User: An exposed tryptophan marks a helical face of the DNA/RNA-binding protein Alba from a Candidatus Bathyarchaeota archaeon. How does this nanobody meet it?

Target: MGSQLDTIKVGKKEVWAYVTACITSFNSGCKELTIRARGDAISKAVDVVNSLERSFLKKIDIKDIKISSDELEDGDKKIWKSAIEIRIAIS

Starting nanobody: EVQLVESGGGLVQAGESLRLSCAASGSTEKIYAMGWYRQPPGKQREGVAAIFLSNIIYYAESVKGRFAISKANAKNTVYLQMNSLRPEDTAVYYCKVTAQWEEYWGQGTQVTVSS

Here is the predicted structure of the unmutated complex.
């Protein structure tokens, strides 16, 4: 079995763009997706999952939610940002 | 605010076709999905078909191959072409429009399929 990219990274686009990406992936045969976001985008990632569930014809199961922090380099200093992974599946 | 006007329901015999329409008006620029749900007699409301701003289309398994959803871009109107109708398709059909944070429902139109 080959690997497939089943991760949606939430950034600056509007919520419906990410909802669309999720629907596209599920329509292509994917059964499970991971939604990732950092910092300000974390609230949007939750919005994407909720919006998908409200607009999707099939039941959406939230399989796992993981929170963490990611370390990043910014010039001479290290910073960190809060991160979330939300793993969702269709039944 | 979004207003929905549904039309096209009625009484037909099994095997016949109907076409439903739903015109959305008002503040439509944030709409990202339009679609149809139905409530059969004595049962819970269930999803039938949806069309998204990206033109990706989704159907309930029970109607795949028989029903076709489409939209008229210029008129914010969604259509449901229902072919090869069966008695189990009898239901009140509702148009639903989804924007971020908001969803709007039509008043419903009765579709009755006699054997």
């Amino acid at each position: 079995m080959g690997s497939q990219l089943d991760t949606i990274k939430v950034g600056k686009k509007e919520v419906w763009a990410y909802v669309t990406a999720c629907i596209t992936s599920f329509n292509s045969g994917c059964k499970e997706l991971t939604i990732r976001a950092r910092g300000d985008a974390i609230s949007k990632a939750v919005d994407v999952v909720n919006s998908l569930e409200r607009s999707f014809l099939k039941k959406i199961d939230i399989k796992d939610i993981k929170i963490s922090s990611d370390e990043l380099e910014d010039g001479d200093k290290k910073i960190w940002k809060s991160a979330i992974e939300i793993r969702i599946a269709i039944s | 605010e979004v207003q929905l006007v549904e039309s096209g329901g009625g009484l037909v015999q099994a095997g016949e076709s109907l076409r439903l329409s739903c015109a959305a008006s008002g503040s439509t620029e944030k709409i990202y999905a339009m679609g149809w749900y139905r409530q059969p007699p004595g049962k819970q409301r269930e999803g039938v078909a949806a069309i998204f701003l990206s033109n990706i289309i989704y159907y309930a398994e029970s109607v795949k191959g028989r029903f076709a959803i489409s939209k008229a871009n210029a008129k914010n109107t969604v259509y449901l072409q229902m072919n090869s109708l069966r008695p189990e398709d009898t239901a009140v059909y509702y148009c639903k429009v989804t924007a971020q944070w908001e969803e709007y429902w039509g008043q419903g139109t009765q579709v009755t399929v006699s054997s």

Expert: All structures and outcomes here are computed estimates, and none has been measured. Numbering is sequential along each chain, not an antibody scheme.

The binder's Tyr32 and Leu53 rest against that tryptophan, target Trp16. Binder Phe52 and Ile56 cover target Ile23 and Thr24 respectively, and binder Tyr58 lies along the target loop of Phe56, Leu57 and Lys58. In CDR3, Lys96 and Glu103 engage target Arg54, while Trp101 meets target Asp47. This design is the baseline until a variant outperforms it.

User: What happens with I57N in CDR2 and K96L in CDR3?

Expert: Predicted binding is reduced. Binder Ile57 only grazes target Asn27, but binder Lys96 hydrogen-bonds to the backbone of target Arg54, which a leucine side chain cannot do. That may be the cost, though the variant has no reliable placement and the swaps come together.

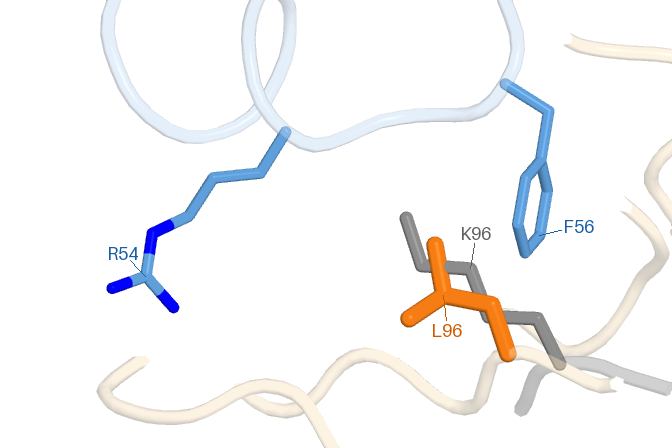
K96L beside target Arg54 and Phe56, with the old side chain gray, the new one orange and target residues blue. Each close-up shows one of several predicted models, with close polar atoms joined by dashes; the text counts only contacts that most of the models share.

User: And Q100W in CDR3?

Expert: It underperforms in silico. The glutamine skims target Glu14, Val15 and Trp16. With tryptophan the binding arrangement becomes uncertain, perhaps because a bulky ring fits this edge poorly.

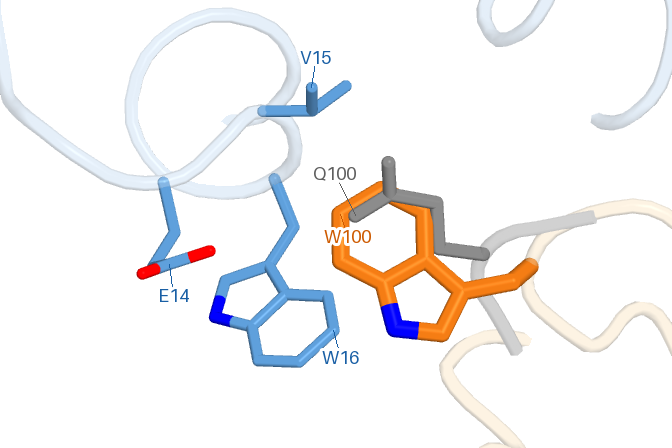
Q100W near target Glu14, Val15 and Trp16.

User: How about Y59I in CDR2?

Expert: Predicted binding is essentially unchanged, so the baseline stays. The tyrosine brushes target Leu57, while isoleucine makes no lasting contact, suggesting a peripheral position. Binder Tyr37 and Lys96 gain contact with target Phe56, to no evident benefit.

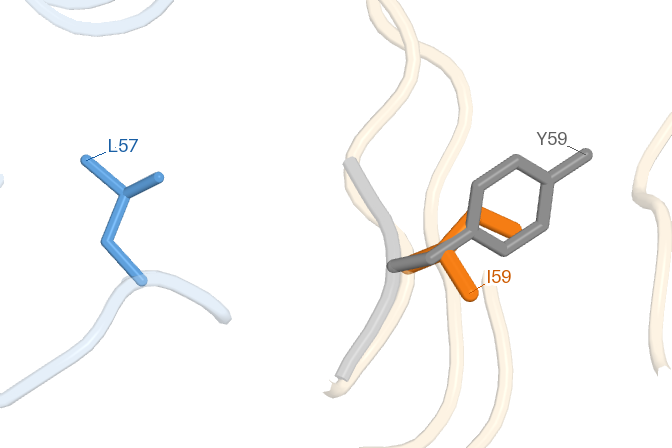
Y59I beside target Leu57.

User: What does F52D in CDR2 do?

Expert: This variant is less likely to bind, by the model, and cannot be placed with confidence. The phenyl ring covers target Ile23, and a short, charged aspartate is probably a poor partner for that hydrophobic side chain.

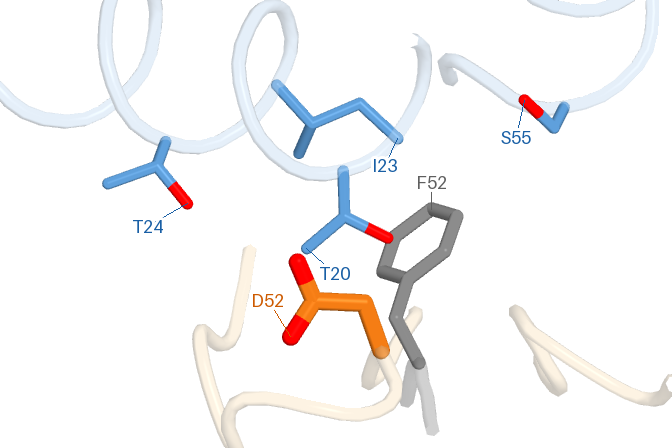
F52D with target Thr20, Ile23, Thr24 and Ser55.

User: What about Y32N in CDR1 with E103D in CDR3?

Expert: The pair outperforms in silico and becomes the baseline. Binder Asn32 sits against target Trp16 as the tyrosine does, and binder Asp103 keeps the salt bridge to target Arg54. Shorter side chains reach the same partners, so the contacts don't explain the gain, and neither swap can take sole credit.

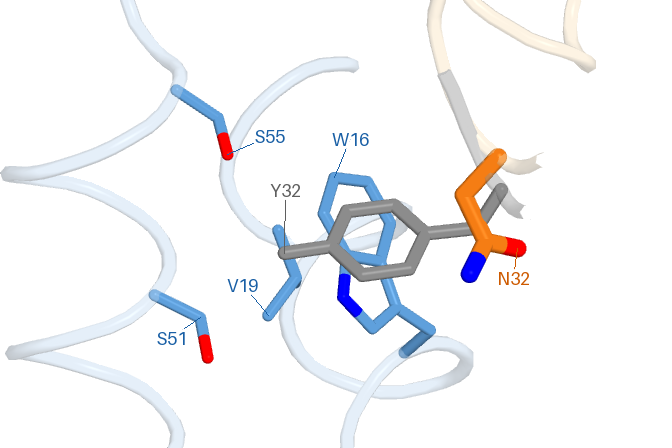
Y32N with target Trp16, Val19, Ser51 and Ser55.

User: And Y58N in CDR2?

Expert: It scores below the baseline. The tyrosine hydrogen-bonds to the backbone of target Asn27 and spreads across target Asn27, Phe56, Leu57 and Lys58. Asparagine leaves the complex poorly defined, and is presumably too small to span that surface.

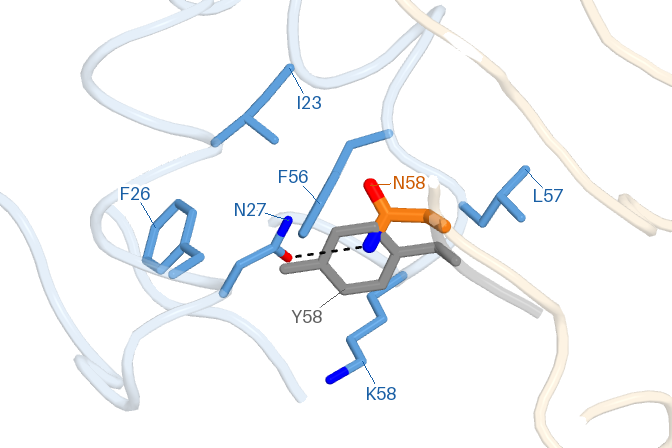
Y58N among target Asn27, Phe56, Leu57 and Lys58.

User: How do W101K and D103W fare together in CDR3?

Expert: They score about level with the baseline and are not carried forward. Binder Trp101 contacts target Val15 and Asp47; lysine gives up the valine but forms a salt bridge with the aspartate. Binder Trp103 lies against target Arg54 in place of a salt bridge, and binder Gln100 gains a backbone hydrogen bond to target Trp16. Gains and losses may cancel.

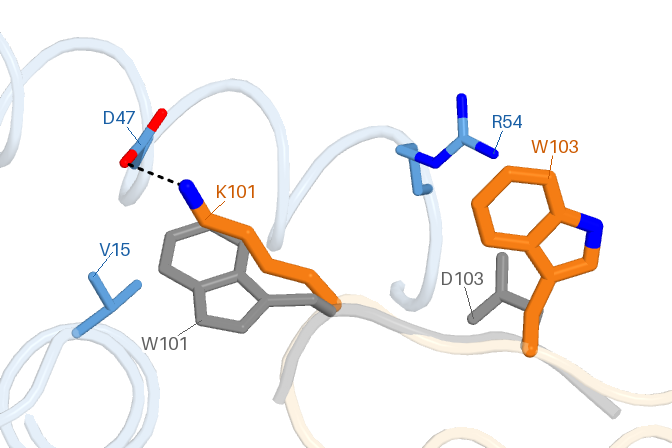
W101K and D103W with target Val15, Asp47 and Arg54.

User: What about A50L in CDR2 with T98F in CDR3?

Expert: Predicted binding drops. In the baseline, binder Ala50 sits against target Leu57 and binder Thr98 against target Trp16. Either larger side chain could crowd an existing contact, but the variant's structure is too uncertain to say which.

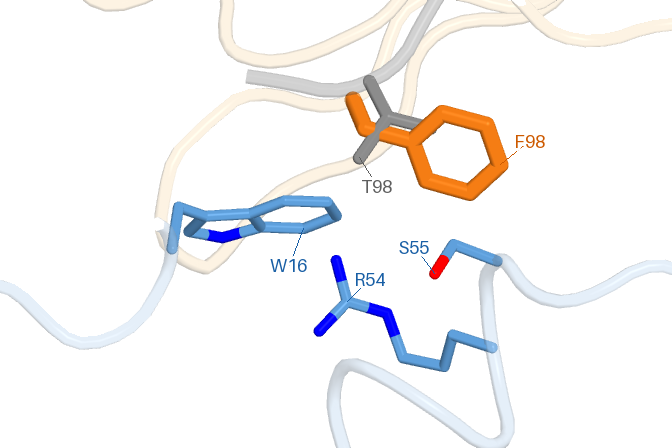
T98F near target Trp16, Arg54 and Ser55.

User: And A33Y in CDR1 with A99W in CDR3?

Expert: This variant is far less likely to bind, by the model. Both alanines lie just within reach of target Trp16. Two large aromatics yield no dependable arrangement, possibly because one or both need more room than is available.

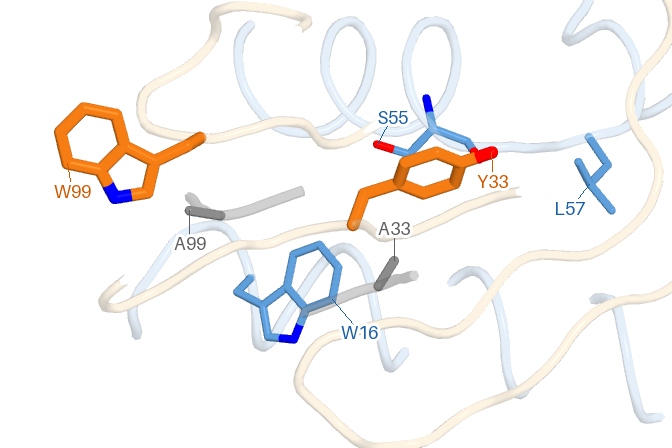
A33Y and A99W with target Trp16, Ser55 and Leu57.

User: What comes of K96D and W101I in CDR3?

Expert: They score far below the baseline, with no trustworthy placement. Aspartate cannot donate the hydrogen bond that lysine offers the backbone of target Arg54, and isoleucine has less surface than tryptophan for target Val15 and Asp47. Either could contribute.

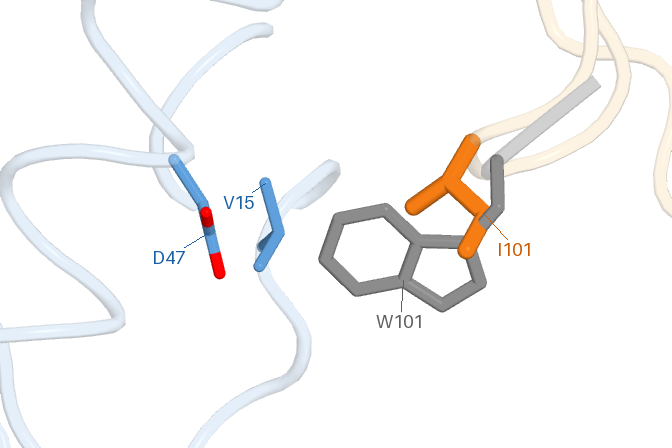
W101I near target Val15 and Asp47, with the variant laid onto the earlier design's pose.

User: How does D103Y in CDR3 do alone?

Expert: It underperforms in silico, and its position on the target is unclear. Tyrosine removes the charge that pairs with target Arg54, a likely cost. The earlier D103W also removes it without an overall drop, but there W101K may compensate.

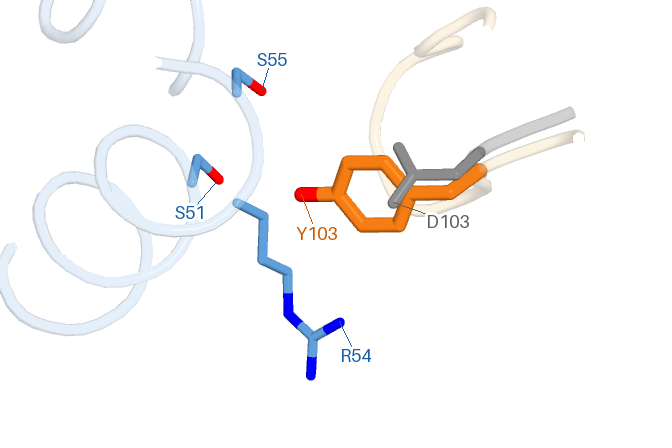
D103Y with target Ser51, Arg54 and Ser55.

User: What about N32Q in CDR1 with Y58F in CDR2?

Expert: Predicted binding is greatly reduced, and no clear complex emerges. Glutamine lengthens a side chain already against target Trp16. Phenylalanine keeps the ring that meets the target loop but lacks the hydroxyl for bonding to the backbone of target Asn27. Both swaps look conservative, and their effects cannot be separated.

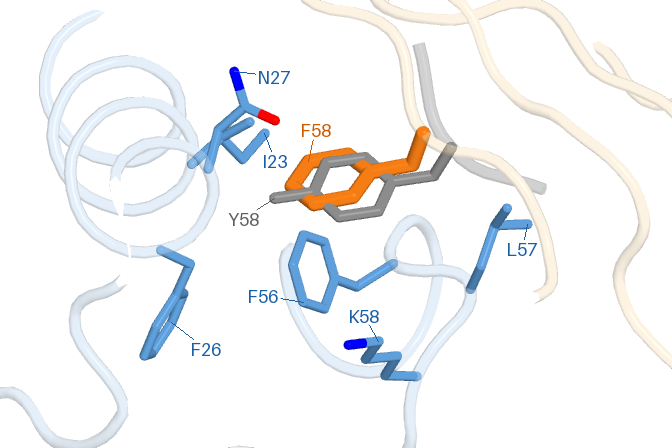
Y58F among target Asn27, Phe56, Leu57 and Lys58.

User: And N55D in CDR2 with A99S in CDR3?

Expert: The pair scores below the baseline. Binder position 55 has no consistent target partner before or after, and serine, like alanine, only brushes target Trp16. These contacts leave the decline unexplained.

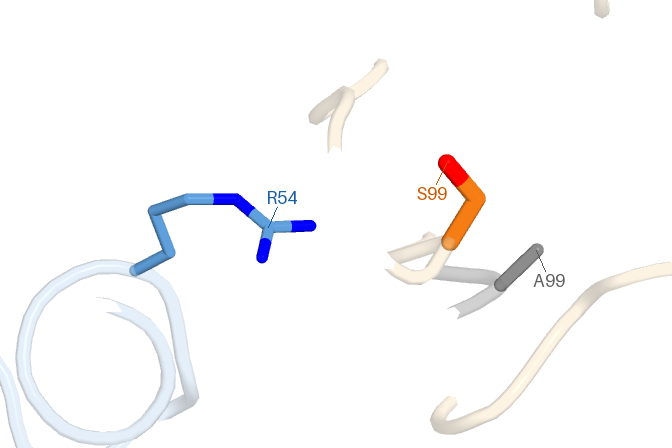
A99S beside target Arg54.

User: What does F52Y in CDR2 do?

Expert: Predicted binding is greatly improved, and this becomes the baseline. Tyrosine retains the ring's contacts with target Trp16, Ile23, Ser55 and Phe56 and adds hydrogen bonds to the backbone of target Ser55 and Leu57. The hydroxyl plausibly anchors the ring at the polar rim of a hydrophobic patch, outweighing a lost contact between binder Ala50 and target Leu57.

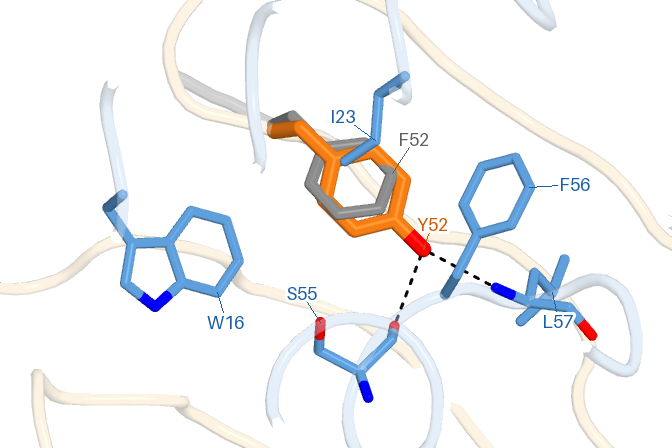
F52Y with target Trp16, Ile23, Ser55, Phe56 and Leu57.

User: How about I56V in CDR2?

Expert: It is less likely to bind, by the model. Isoleucine reaches target Ile23, Thr24 and Asn27, whereas valine meets target Thr20 and Ile23. Binder Tyr58 loses its hydrogen bond to target Asn27, and binder Trp101 leaves target Val15. New contacts, including a backbone hydrogen bond from binder Ile57 to target Asn27, apparently fail to compensate.

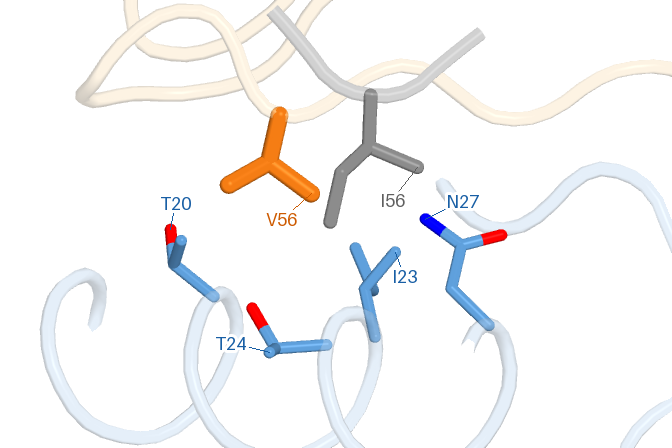
I56V with target Thr20, Ile23, Thr24 and Asn27.

User: And T98L in CDR3?

Expert: It underperforms by a wide margin in silico. In this baseline the threonine lightly touches target Trp16 and Ser55. Leucine presses against both and against target Arg54, while binder Trp101 loses target Val15. The extra bulk may displace CDR3, which would also fit the variant containing T98F.

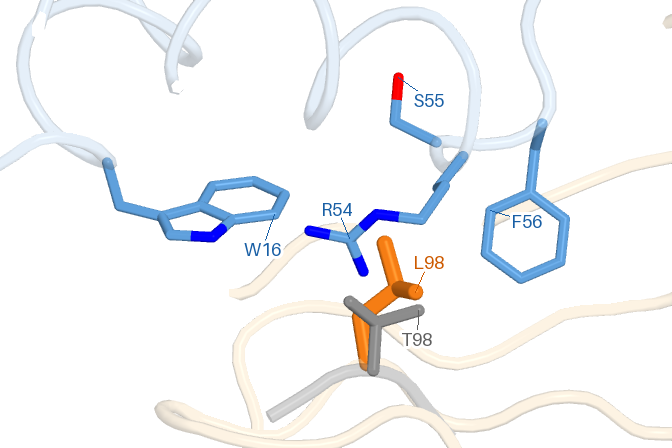
T98L with target Trp16, Arg54, Ser55 and Phe56.

User: What about A33V in CDR1 with I56V in CDR2?

Expert: This variant scores above the baseline and replaces it. Where alanine just reaches target Trp16, binder Val33 settles against target Trp16 and Ser55. Binder Val56 again trades target Thr24 and Asn27 for Thr20, keeping Ile23.

The surroundings adjust too. Binder Tyr37 and Ala50 gain target Leu57, and binder Tyr52 gains target Val19 while losing target Phe56 and its bond to Leu57. Binder Tyr58 loses its bond to target Asn27. Since I56V alone reduces predicted binding, binder Val33 seems to change how the surfaces fit.

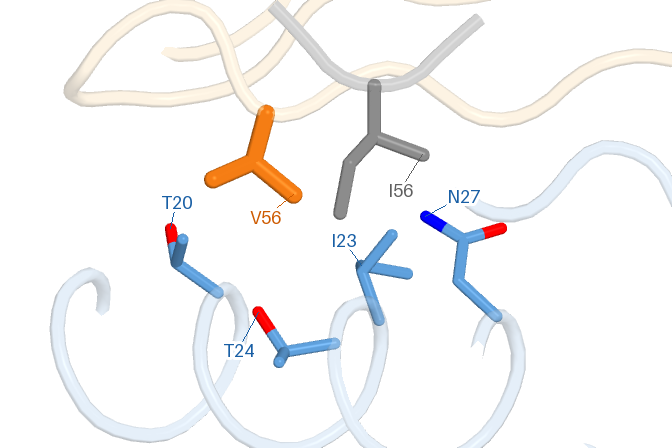
I56V beside target Thr20, Ile23, Thr24 and Asn27.

User: What happens with the reversal, V56I?

Expert: Predicted binding is reduced, so valine stays. Isoleucine recovers target Thr24 and Asn27 in place of Thr20, but binder Tyr52 loses target Val19, along with its packing and a hydrogen bond at target Ser55. The preference at binder position 56 thus appears to depend on context: isoleucine with Ala33, valine with Val33.

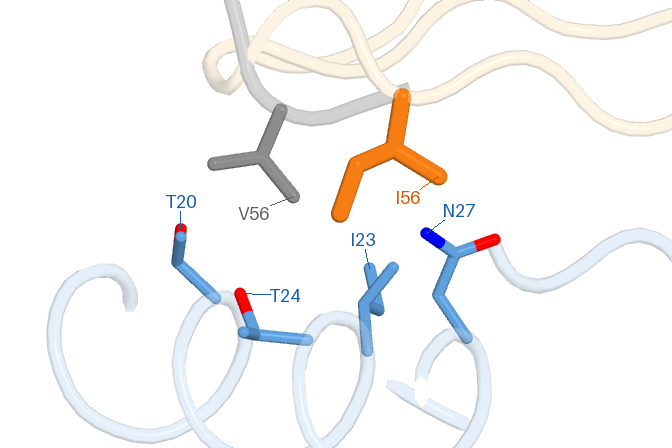
V56I with target Thr20, Ile23, Thr24 and Asn27.

User: And Y52Q in CDR2?

Expert: It scores far below the baseline and has no reliable placement. Tyrosine fits against target Val19, Ile23 and Ser55, hydrogen-bonding to that serine's backbone and side chain. Glutamine can form hydrogen bonds too, so the ring's surface and reach are probably what is missed, as with F52D.

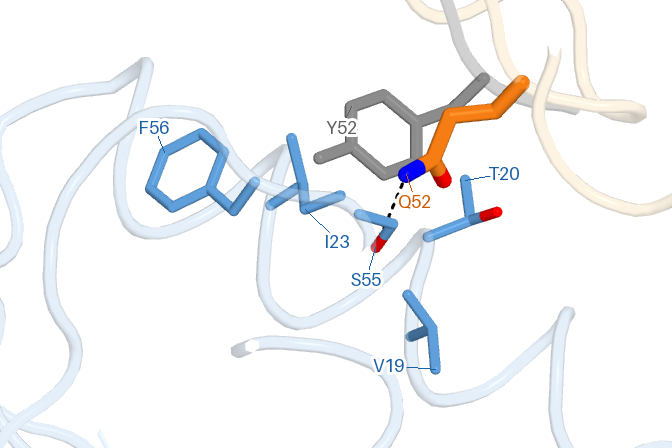
Y52Q with target Val19, Ile23, Ser55 and Phe56.

User: Which design is best overall?

Expert: The baseline carrying Y32N, A33V, F52Y and I56V. Its predicted binding is far better than the starting design's, with moderate confidence in the modelled interface.

Final nanobody: EVQLVESGGGLVQAGESLRLSCAASGSTEKINVMGWYRQPPGKQREGVAAIYLSNVIYYAESVKGRFAISKANAKNTVYLQMNSLRPEDTAVYYCKVTAQWEDYWGQGTQVTVSS

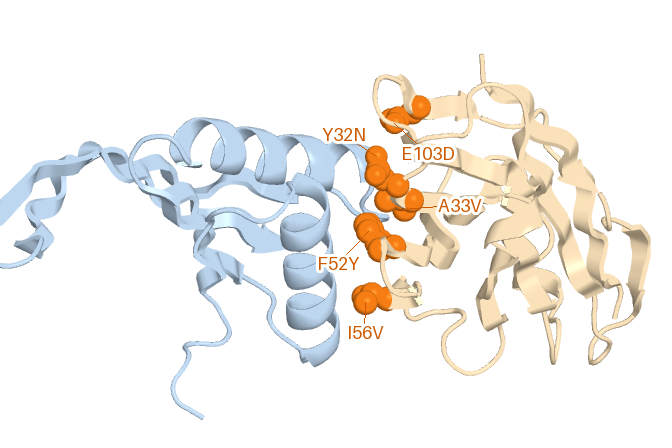
The final complex, with the target pale blue, the binder pale orange and side chains that differ from the start as orange spheres.

User: What does this target want from a binder?

Expert: The predictions most clearly favor tyrosine at binder position 52, with a ring for target Val19 and Ile23 and a hydroxyl for target Ser55. They also favor keeping binder Tyr58, which ends up across target Ile23, Phe26, Phe56 and Leu57.

Around target Trp16, they favor the binder's compact Asn32, Val33 and Thr98, beside its unchanged Leu53. Binder Val56 suits target Thr20 and Ile23 when binder Val33 is present. At target Arg54, they favor an acid at binder position 103 for the salt bridge and, less certainly, binder Lys96 for the backbone; binder Ala99 and Glu102 add backbone hydrogen bonds there.

They disfavor losing either ring at binder positions 52 and 58, enlarging Thr98, or removing the charge at 103 on its own. Large aromatics near target Trp16 also fare poorly, though much of that evidence comes from paired swaps.